Target, an AraC family transcriptional regulator from Bacteroidales: MDGKDAAPLLDLLRRMKKELHAPVADSYHMIVAYLYQFLLLLNRHYAQLFNQPFTLPLNNYAYQYKQLLEKNICTTNRVADYATMMGISRVSLNKAVMREFGLSAVHLLKQRLLQEVKNDLLFSGLSVKEIAFRLHFSEPNHLMRFFKQMTGQTISGFLSEMEQGN

Starting design, an 87-residue minibinder with three helices: MSEVEKLREEYAARLTSIFSEFKEIIGIDSPEEAKKNVDKFLRILDEAVEILIGAAVVERAEEDPKRKKELLELLDEIEEFRKEIFG

Structure prediction before any mutation:
């Protein structure tokens, strides 16, 4: 039974609104507390909807890592840099990513990097050399090797296939 | 990746983001600083509501007239709340 009643969430919004209409000295703390309850109920709904354990998102390093990859893949492609941004060890980061996604932190980074390479190849107008520079490959041959390792085909083969529809 | 798996990962990332933003406002004690953070509060609320609406679509809540009515009422309350914060 995955259906969720919206009534508790609506009640919290009405309590926030009530607090705004007759504010007292601690009203800001009350409104923030109601918002926190709203977020906690939403998190429980997510866990039930997707059959996930009840965990607080603040301690989910695997999803924090995915967010950082999305924002920073054009800045750095080194797992160590991401672990440093998060204030944790590479071992802790890798453990969290393995537990959540079944992949190493390096493999998840390589998947995101590959997606960025494909987007550049198809849509940027940049040469392979320019893409290698933008994504911090030391030289174009490293980008080409990376692409072949990840996809099983050359960049030329990929582009020819995409132009011909398969 | 299945459509359900894409949605699960999307919602997990969005929840992580709004809890992180919420942590920024939870320690605010002064009314002056709280007013400076109204846009963060509203962004958190708006995102939470967007996640809720997306979840309701997955659950096919629109097929239940009572649930559909409750969701529309929730959206109306949020819009009123936004007007009151800015008014």
């Amino acid at each position: 039974m995955d259906g969720k009643d919206a009534a508790p969430l609506l009640d919290l919004l009405r309590r926030m609104k009530k607090e705004l209409h007759a504010p007292v000295a601690d009203s800001y703390h009350m409104i923030v507390a109601y918002l926190y309850q709203f977020l906690l109920l939403l998190n429980r709904h997510y866990a039930q909807l997707f059959n996930q354990p009840f965990t607080l998102p603040l301690n989910n390093y695997a999803y924090q890592y995915k967010q950082l990859l999305e924002k920073n893949i054009c800045t750095t492609n080194r797992v160590a840099d991401y672990a440093t941004m998060m204030g944790i060890s590479r071992v802790s980061l890798n453990k969290a990513v393995m537990r959540e996604f079944g992949l190493s932190a390096v493999h998840l980074l390589k998947q995101r990097l590959l997606q960025e390479v494909k987007n550049d190849l198809l849509f940027s107008g940049l040469s392979v050399k320019e893409i290698a520079f933008r994504l911090h490959f030391s030289e174009p041959n490293h980008l080409m090797r990376f692409f072949k390792q990840m996809t099983g085909q050359t960049i030329s083969g990929f582009l020819s296939e995409m132009e011909q529809g398969n | 990746m299945s459509e359900v798996e894409k949605l699960r990962e999307e919602y997990a990332a969005r929840l992580t983001s709004i809890f992180s933003e919420f942590k920024e406002i939870i320690g605010i004690d002064s009314p002056e600083e709280a007013k400076k953070n109204v846009d963060k509060f509203l962004r958190i609320l708006d995102e939470a509501v967007e996640i809720l609406i997306g979840a309701a679509v997955v659950e096919r809540a629109e097929e239940d007239p009572k649930r559909k009515k409750e969701l529309l009422e929730l959206l109306d309350e949020i819009e009123e709340f936004r007007k009151e914060i800015f008014g």

The site is a largely helical, nonpolar surface that includes target Leu13, Leu35, Phe38, Leu39, Leu42, Tyr46 and Phe50, along with the charged Arg14 and Lys17 and a loop around Pro57. All structures and changes in binding described here are computed, not measured. Each variant applies its swaps to the binder, starting from the best design so far.

## Variant 1

Phe81→Tyr ranks about level with the starting design and is not kept. The new ring still lies against target Lys17 and Leu20, leaves Met16 and hydrogen-bonds to His21. Binder Glu84 loses its own bond to that histidine, so the changes may cancel.

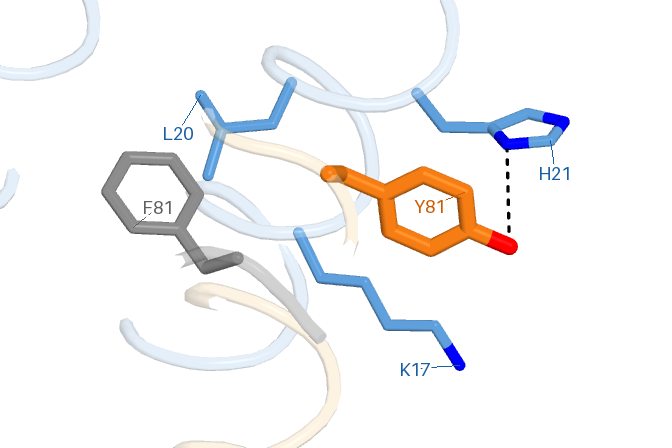
Phe81→Tyr, with the old binder overlaid on the new pose, the old side chain gray, the new one orange, and target Lys17, Leu20 and His21 blue. In every panel, a dashed line is a polar contact in that particular model; only those that persist from model to model count as bonds in the text.

## Variant 2

Ala55→Met ranks far higher and is carried forward. On helix 2, alanine only grazes target His45 and Leu49, whereas methionine packs against both, plus Leu42 and Tyr46. Its long, flexible, nonpolar side chain probably fills space that a methyl group leaves empty.

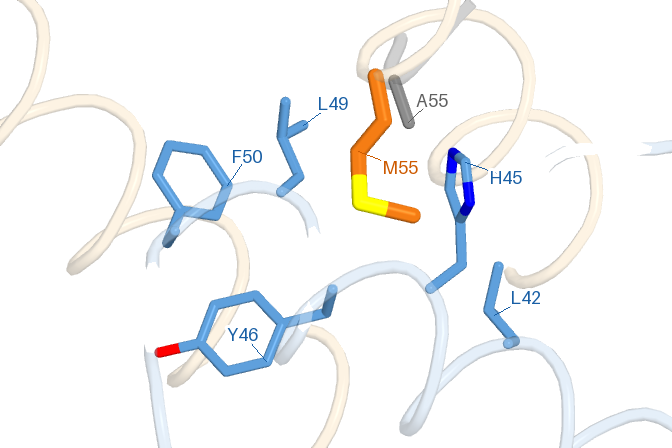
Ala55→Met among target Leu42, His45, Tyr46, Leu49 and Phe50.

## Variant 3

Ser20→Ile + Lys23→Tyr + Glu59→Ile + Ile85→Met ranks lower and is dropped. Ile20 reaches target Leu58 and Gln67, Tyr23 hydrogen-bonds to target Tyr36, and Met85 adds target Lys17. However, Ile59 cannot keep glutamate's hydrogen bond to target His45, and contacts with target Tyr28 disappear. These losses may outweigh the added packing.

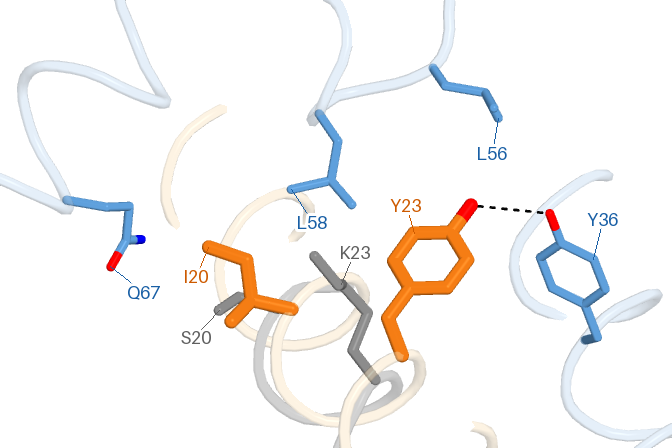
Lys23→Tyr and Ser20→Ile near target Tyr36, Leu58 and Gln67.

## Variant 4

With Ala48→Met + Glu59→Gln + Glu70→Tyr + Glu84→Ser, the design ranks worse. Met48 extends beyond target Phe38 to Leu35 and Leu39, while its helix 2 neighbours Phe41 and Ile44 lose contacts, which suggests crowding. Tyr70 packs near the target's N-terminus, but Gln59 gives up target His45 and Ser84 gives up target Lys17. No single swap can be blamed, and none is kept.

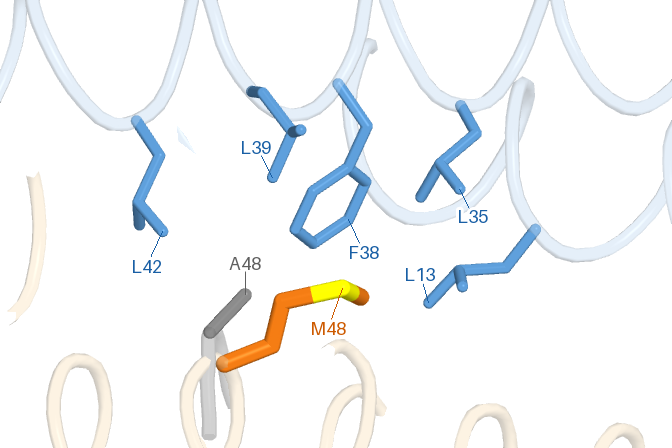
Ala48→Met beside target Leu35, Phe38 and Leu39.

## Variant 5

Tyr11→Phe + Ile25→Tyr + Glu77→Trp + Phe81→Trp leaves the ranking essentially unchanged and is set aside. Phe11 holds target Tyr46 and Phe50 without a hydroxyl. Trp77 forfeits salt bridges to target Arg14 and Lys17, and position 25 loses its backbone bond to target Tyr28. A hydrogen bond from Trp81 to the backbone of target Leu13 may partly compensate.

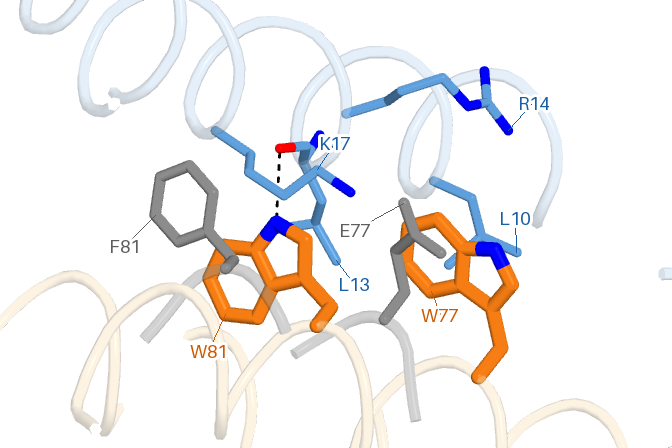
Glu77→Trp and Phe81→Trp near target Leu13, Arg14 and Lys17, with the old binder overlaid on the new pose.

## Variant 6

Val4→Leu + Glu9→Arg + Ala12→Asn + Glu70→Lys ranks about the same, so the best design so far stands. Leu4 meets target Phe50 as valine does, and Asn12 trades packing against target Tyr63 for a hydrogen bond to target Tyr46. Arg9 and Lys70 only skim the target, which may explain why both charge reversals are tolerated.

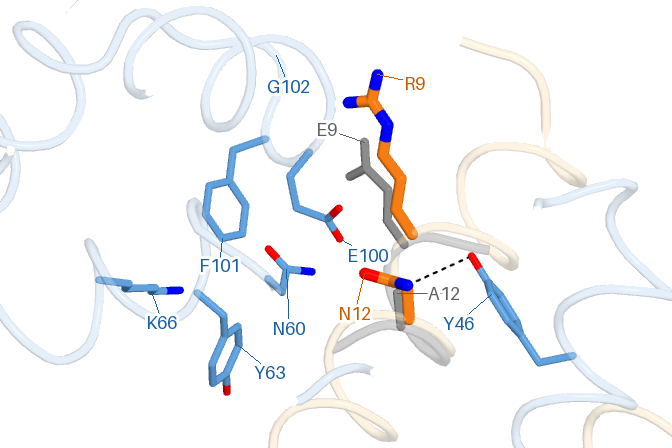
Ala12→Asn and Glu9→Arg near target Tyr46, Tyr63, Glu100 and Phe101.

## Variant 7

Arg8→Ala ranks neither clearly higher nor lower and is not adopted. Arginine, on helix 1, hydrogen-bonds to target Tyr46 and Tyr63 and forms a salt bridge with Glu100. Alanine offers just a backbone bond to target Tyr46 and packing against Phe50. The arginine's polar contacts seem to add little, perhaps because water competes for them.

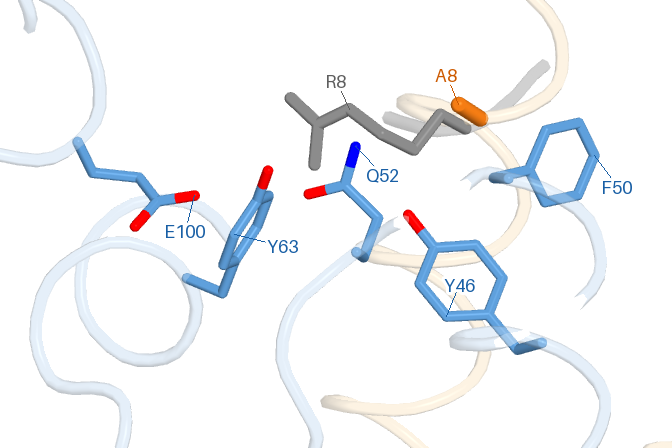
Arg8→Ala with target Tyr46, Phe50, Tyr63 and Glu100.

## Variant 8

Leu15→Asn ranks far lower and is discarded. Leucine, midway along helix 1, rests against target Leu42 and Tyr46. The variant cannot be placed reliably on the target, so its contacts are unknown, but burying a polar amide against these side chains is probably costly.

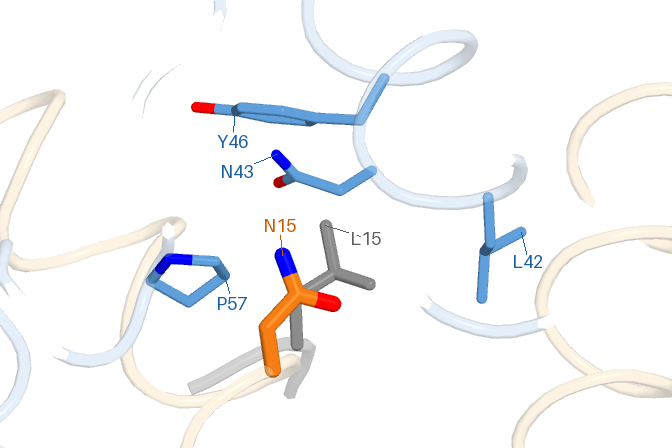
Leu15→Asn, overlaid on the earlier design's pose, near target Leu42 and Tyr46.

## Variant 9

Ser20→Glu + Phe41→Leu + Met55→Leu + Ile85→Val roughly ties with the best design so far and does not replace it. Leu55 loses target Leu42 but retains His45, Tyr46 and Leu49, suggesting that another sizeable aliphatic residue can serve here. Leu41 keeps target Ile31 but not Leu35, while Glu20 and Val85 make only glancing contact.

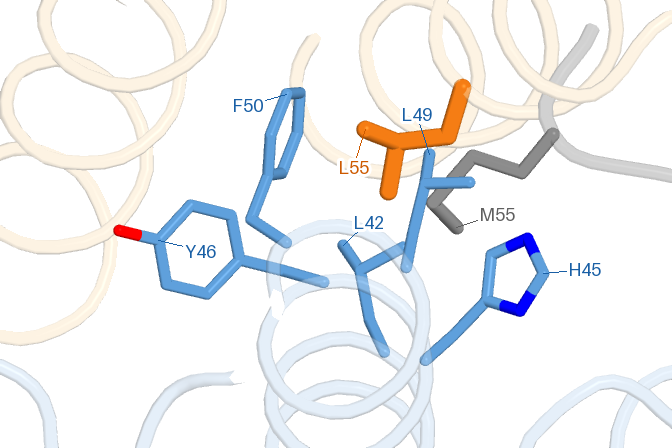
Met55→Leu among target Leu42, His45, Tyr46 and Leu49.

## Variant 10

After Ala48→Phe the design ranks far worse, and alanine stays. Its methyl group sits directly against target Phe38. The variant yields no dependable pose; a likely reason is that an aromatic ring has no room between helix 2 and the target.

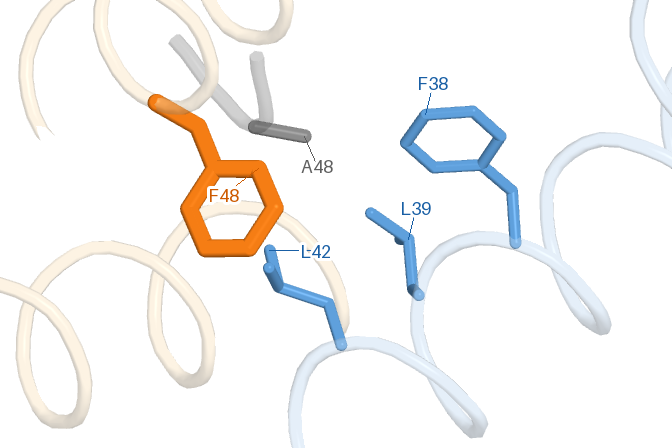
Ala48→Phe, overlaid on the earlier design's pose, beside target Phe38, Leu39 and Leu42.

## Variant 11

Thr16→Lys + Ile28→Val + Phe41→Leu + Ala56→Leu ranks higher, and all four swaps join Met55 in the best design so far. Position 16 moves from target Tyr63 and Gln64 to the target loop at Pro57, Leu58 and Asn59, which binder Leu15 now also reaches. Leu41 trades target Leu35 for Tyr28, to which binder Asn37 gains a hydrogen bond. Binder Val28 still touches that tyrosine, and Leu56 has no persistent contact. Closer engagement of the loop and tyrosine may explain the gain, though no swap is isolated.

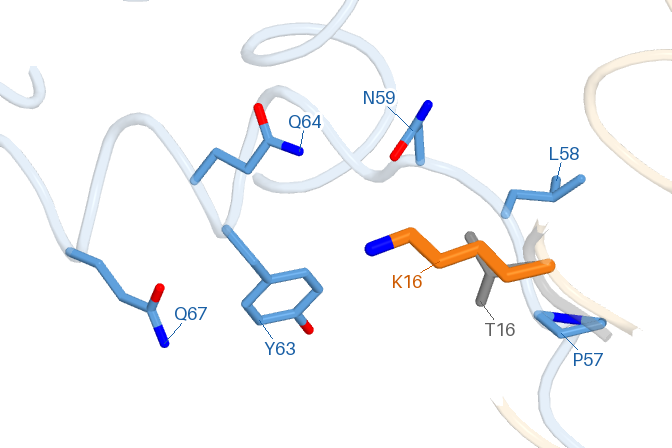
Thr16→Lys with target Pro57, Leu58, Asn59, Tyr63 and Gln64.

## Variant 12

Ala12→Thr + Lys23→Ser + Leu74→Asp + Ile85→His ranks lower and is not retained. Thr12 hydrogen-bonds to target Tyr46 as binder Arg8 loses that bond, and Ser23 stays clear of the target. On helix 3, Asp74 loses target Ala6 and puts a charge against Leu10, while His85 keeps target Lys17 and Leu20. Polar groups against these leucines plausibly contribute to the drop.

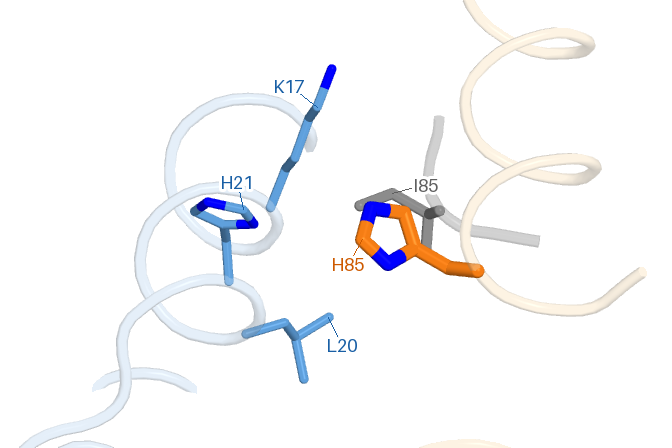
Ile85→His near target Lys17, Leu20 and His21.

## Variant 13

Lys16→Asn + Phe22→Tyr + Ala48→Ile + Val58→Trp ranks far worse and is rejected. Tyr22 adds a hydrogen bond to the backbone of target Val32, but Asn16 loses target Leu58 and Asn59, and the binder shifts, shedding contacts with target Tyr28 and Asn43. Ile48 and Trp58 still meet target Phe38 and Leu49, respectively. Bulk at position 48 is a plausible cause, given variant 10.

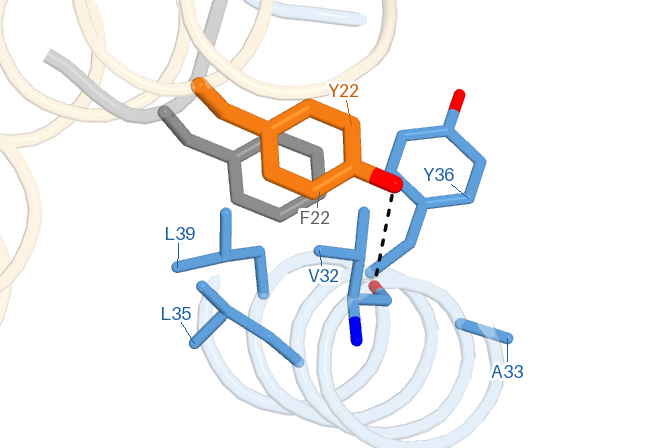
Phe22→Tyr among target Val32, Leu35, Tyr36 and Leu39.

## Variant 14

Phe19→Leu ranks far lower, so phenylalanine remains. From helix 1, the ring spans target Leu39, Leu40, Asn43 and Pro57, whereas leucine reaches only Leu39. The pose shifts, and binder Val4 leaves target Phe50. Nonpolar character alone appears insufficient without the ring's size and shape.

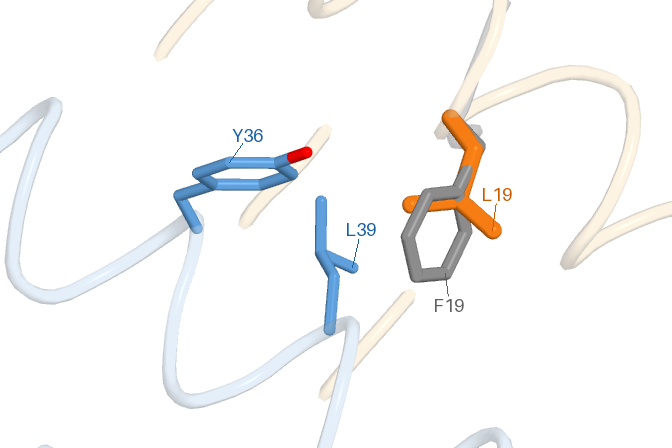
Phe19→Leu near target Tyr36 and Leu39, with the old binder overlaid on the new pose.

## Variant 15

Lys23→Leu ranks worse and is dropped. Lysine has no lasting target contact, while leucine packs against target Tyr36. Some packing is gained elsewhere too, but hydrogen bonds to target Tyr28 and Tyr46 vanish and binder Phe19 loses target Asn43. These mixed changes do not clearly explain the result.

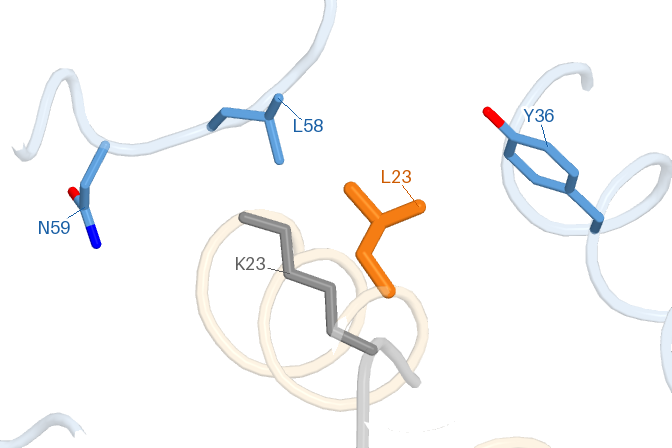
Lys23→Leu near target Tyr36, Leu58 and Asn59.

## Variant 16

The combination Ala48→Glu + Arg67→Ala + Glu73→Asp + Arg82→Ile ranks far lower and is not kept. No trustworthy pose emerges. The three helix 3 residues have little or no target contact beforehand, so suspicion falls on Glu48, which would bring both bulk and charge against target Phe38.

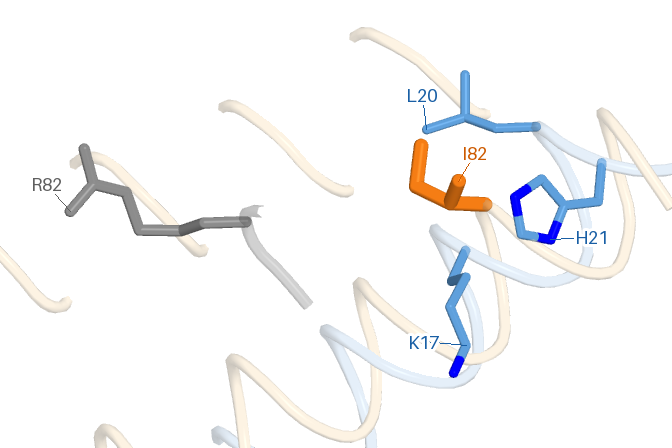
Arg82→Ile, overlaid on the earlier design's pose, with target Lys17, Leu20 and His21.

## What the predictions favor

The overall best is variant 11, which carries Thr16→Lys + Ile28→Val + Phe41→Leu + Ala55→Met + Ala56→Leu. It ranks far higher than the starting design, and its interface is predicted with confidence.

Final sequence: MSEVEKLREEYAARLKSIFSEFKEIIGVDSPEEAKKNVDKLLRILDEAVEILIGMLVVERAEEDPKRKKELLELLDEIEEFRKEIFG

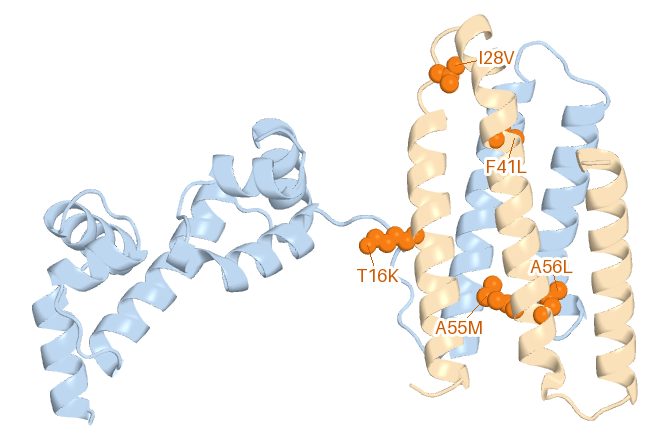
The final complex, with the target pale blue, the binder pale orange and side chains that differ from the start as orange spheres.

The predictions favor a closely fitted nonpolar face on binder helices 1 and 2. Single swaps support leucine at position 15 against target Leu42 and Tyr46, phenylalanine at 19 between target Leu39 and Pro57, and a small alanine at 48 against target Phe38. Position 55 benefits from methionine, or possibly leucine, reaching target His45, Tyr46 and Leu49.

Combined swaps give weaker support for Lys16 along the target loop, packing around target Tyr28, and a nonpolar residue at binder position 74. Binder Phe22 packs broadly but is never changed alone. Positions 8, 9 and 70 appear more forgiving.

The changes to avoid are polarity at binder position 15, a smaller side chain at 19 and a larger one at 48. Lys23 is also best left alone, since every variant that replaces it ranks lower. Extra hydrogen bonds do not reliably improve predicted binding; the clearest gain comes from adding nonpolar packing where the target appears to have room for it.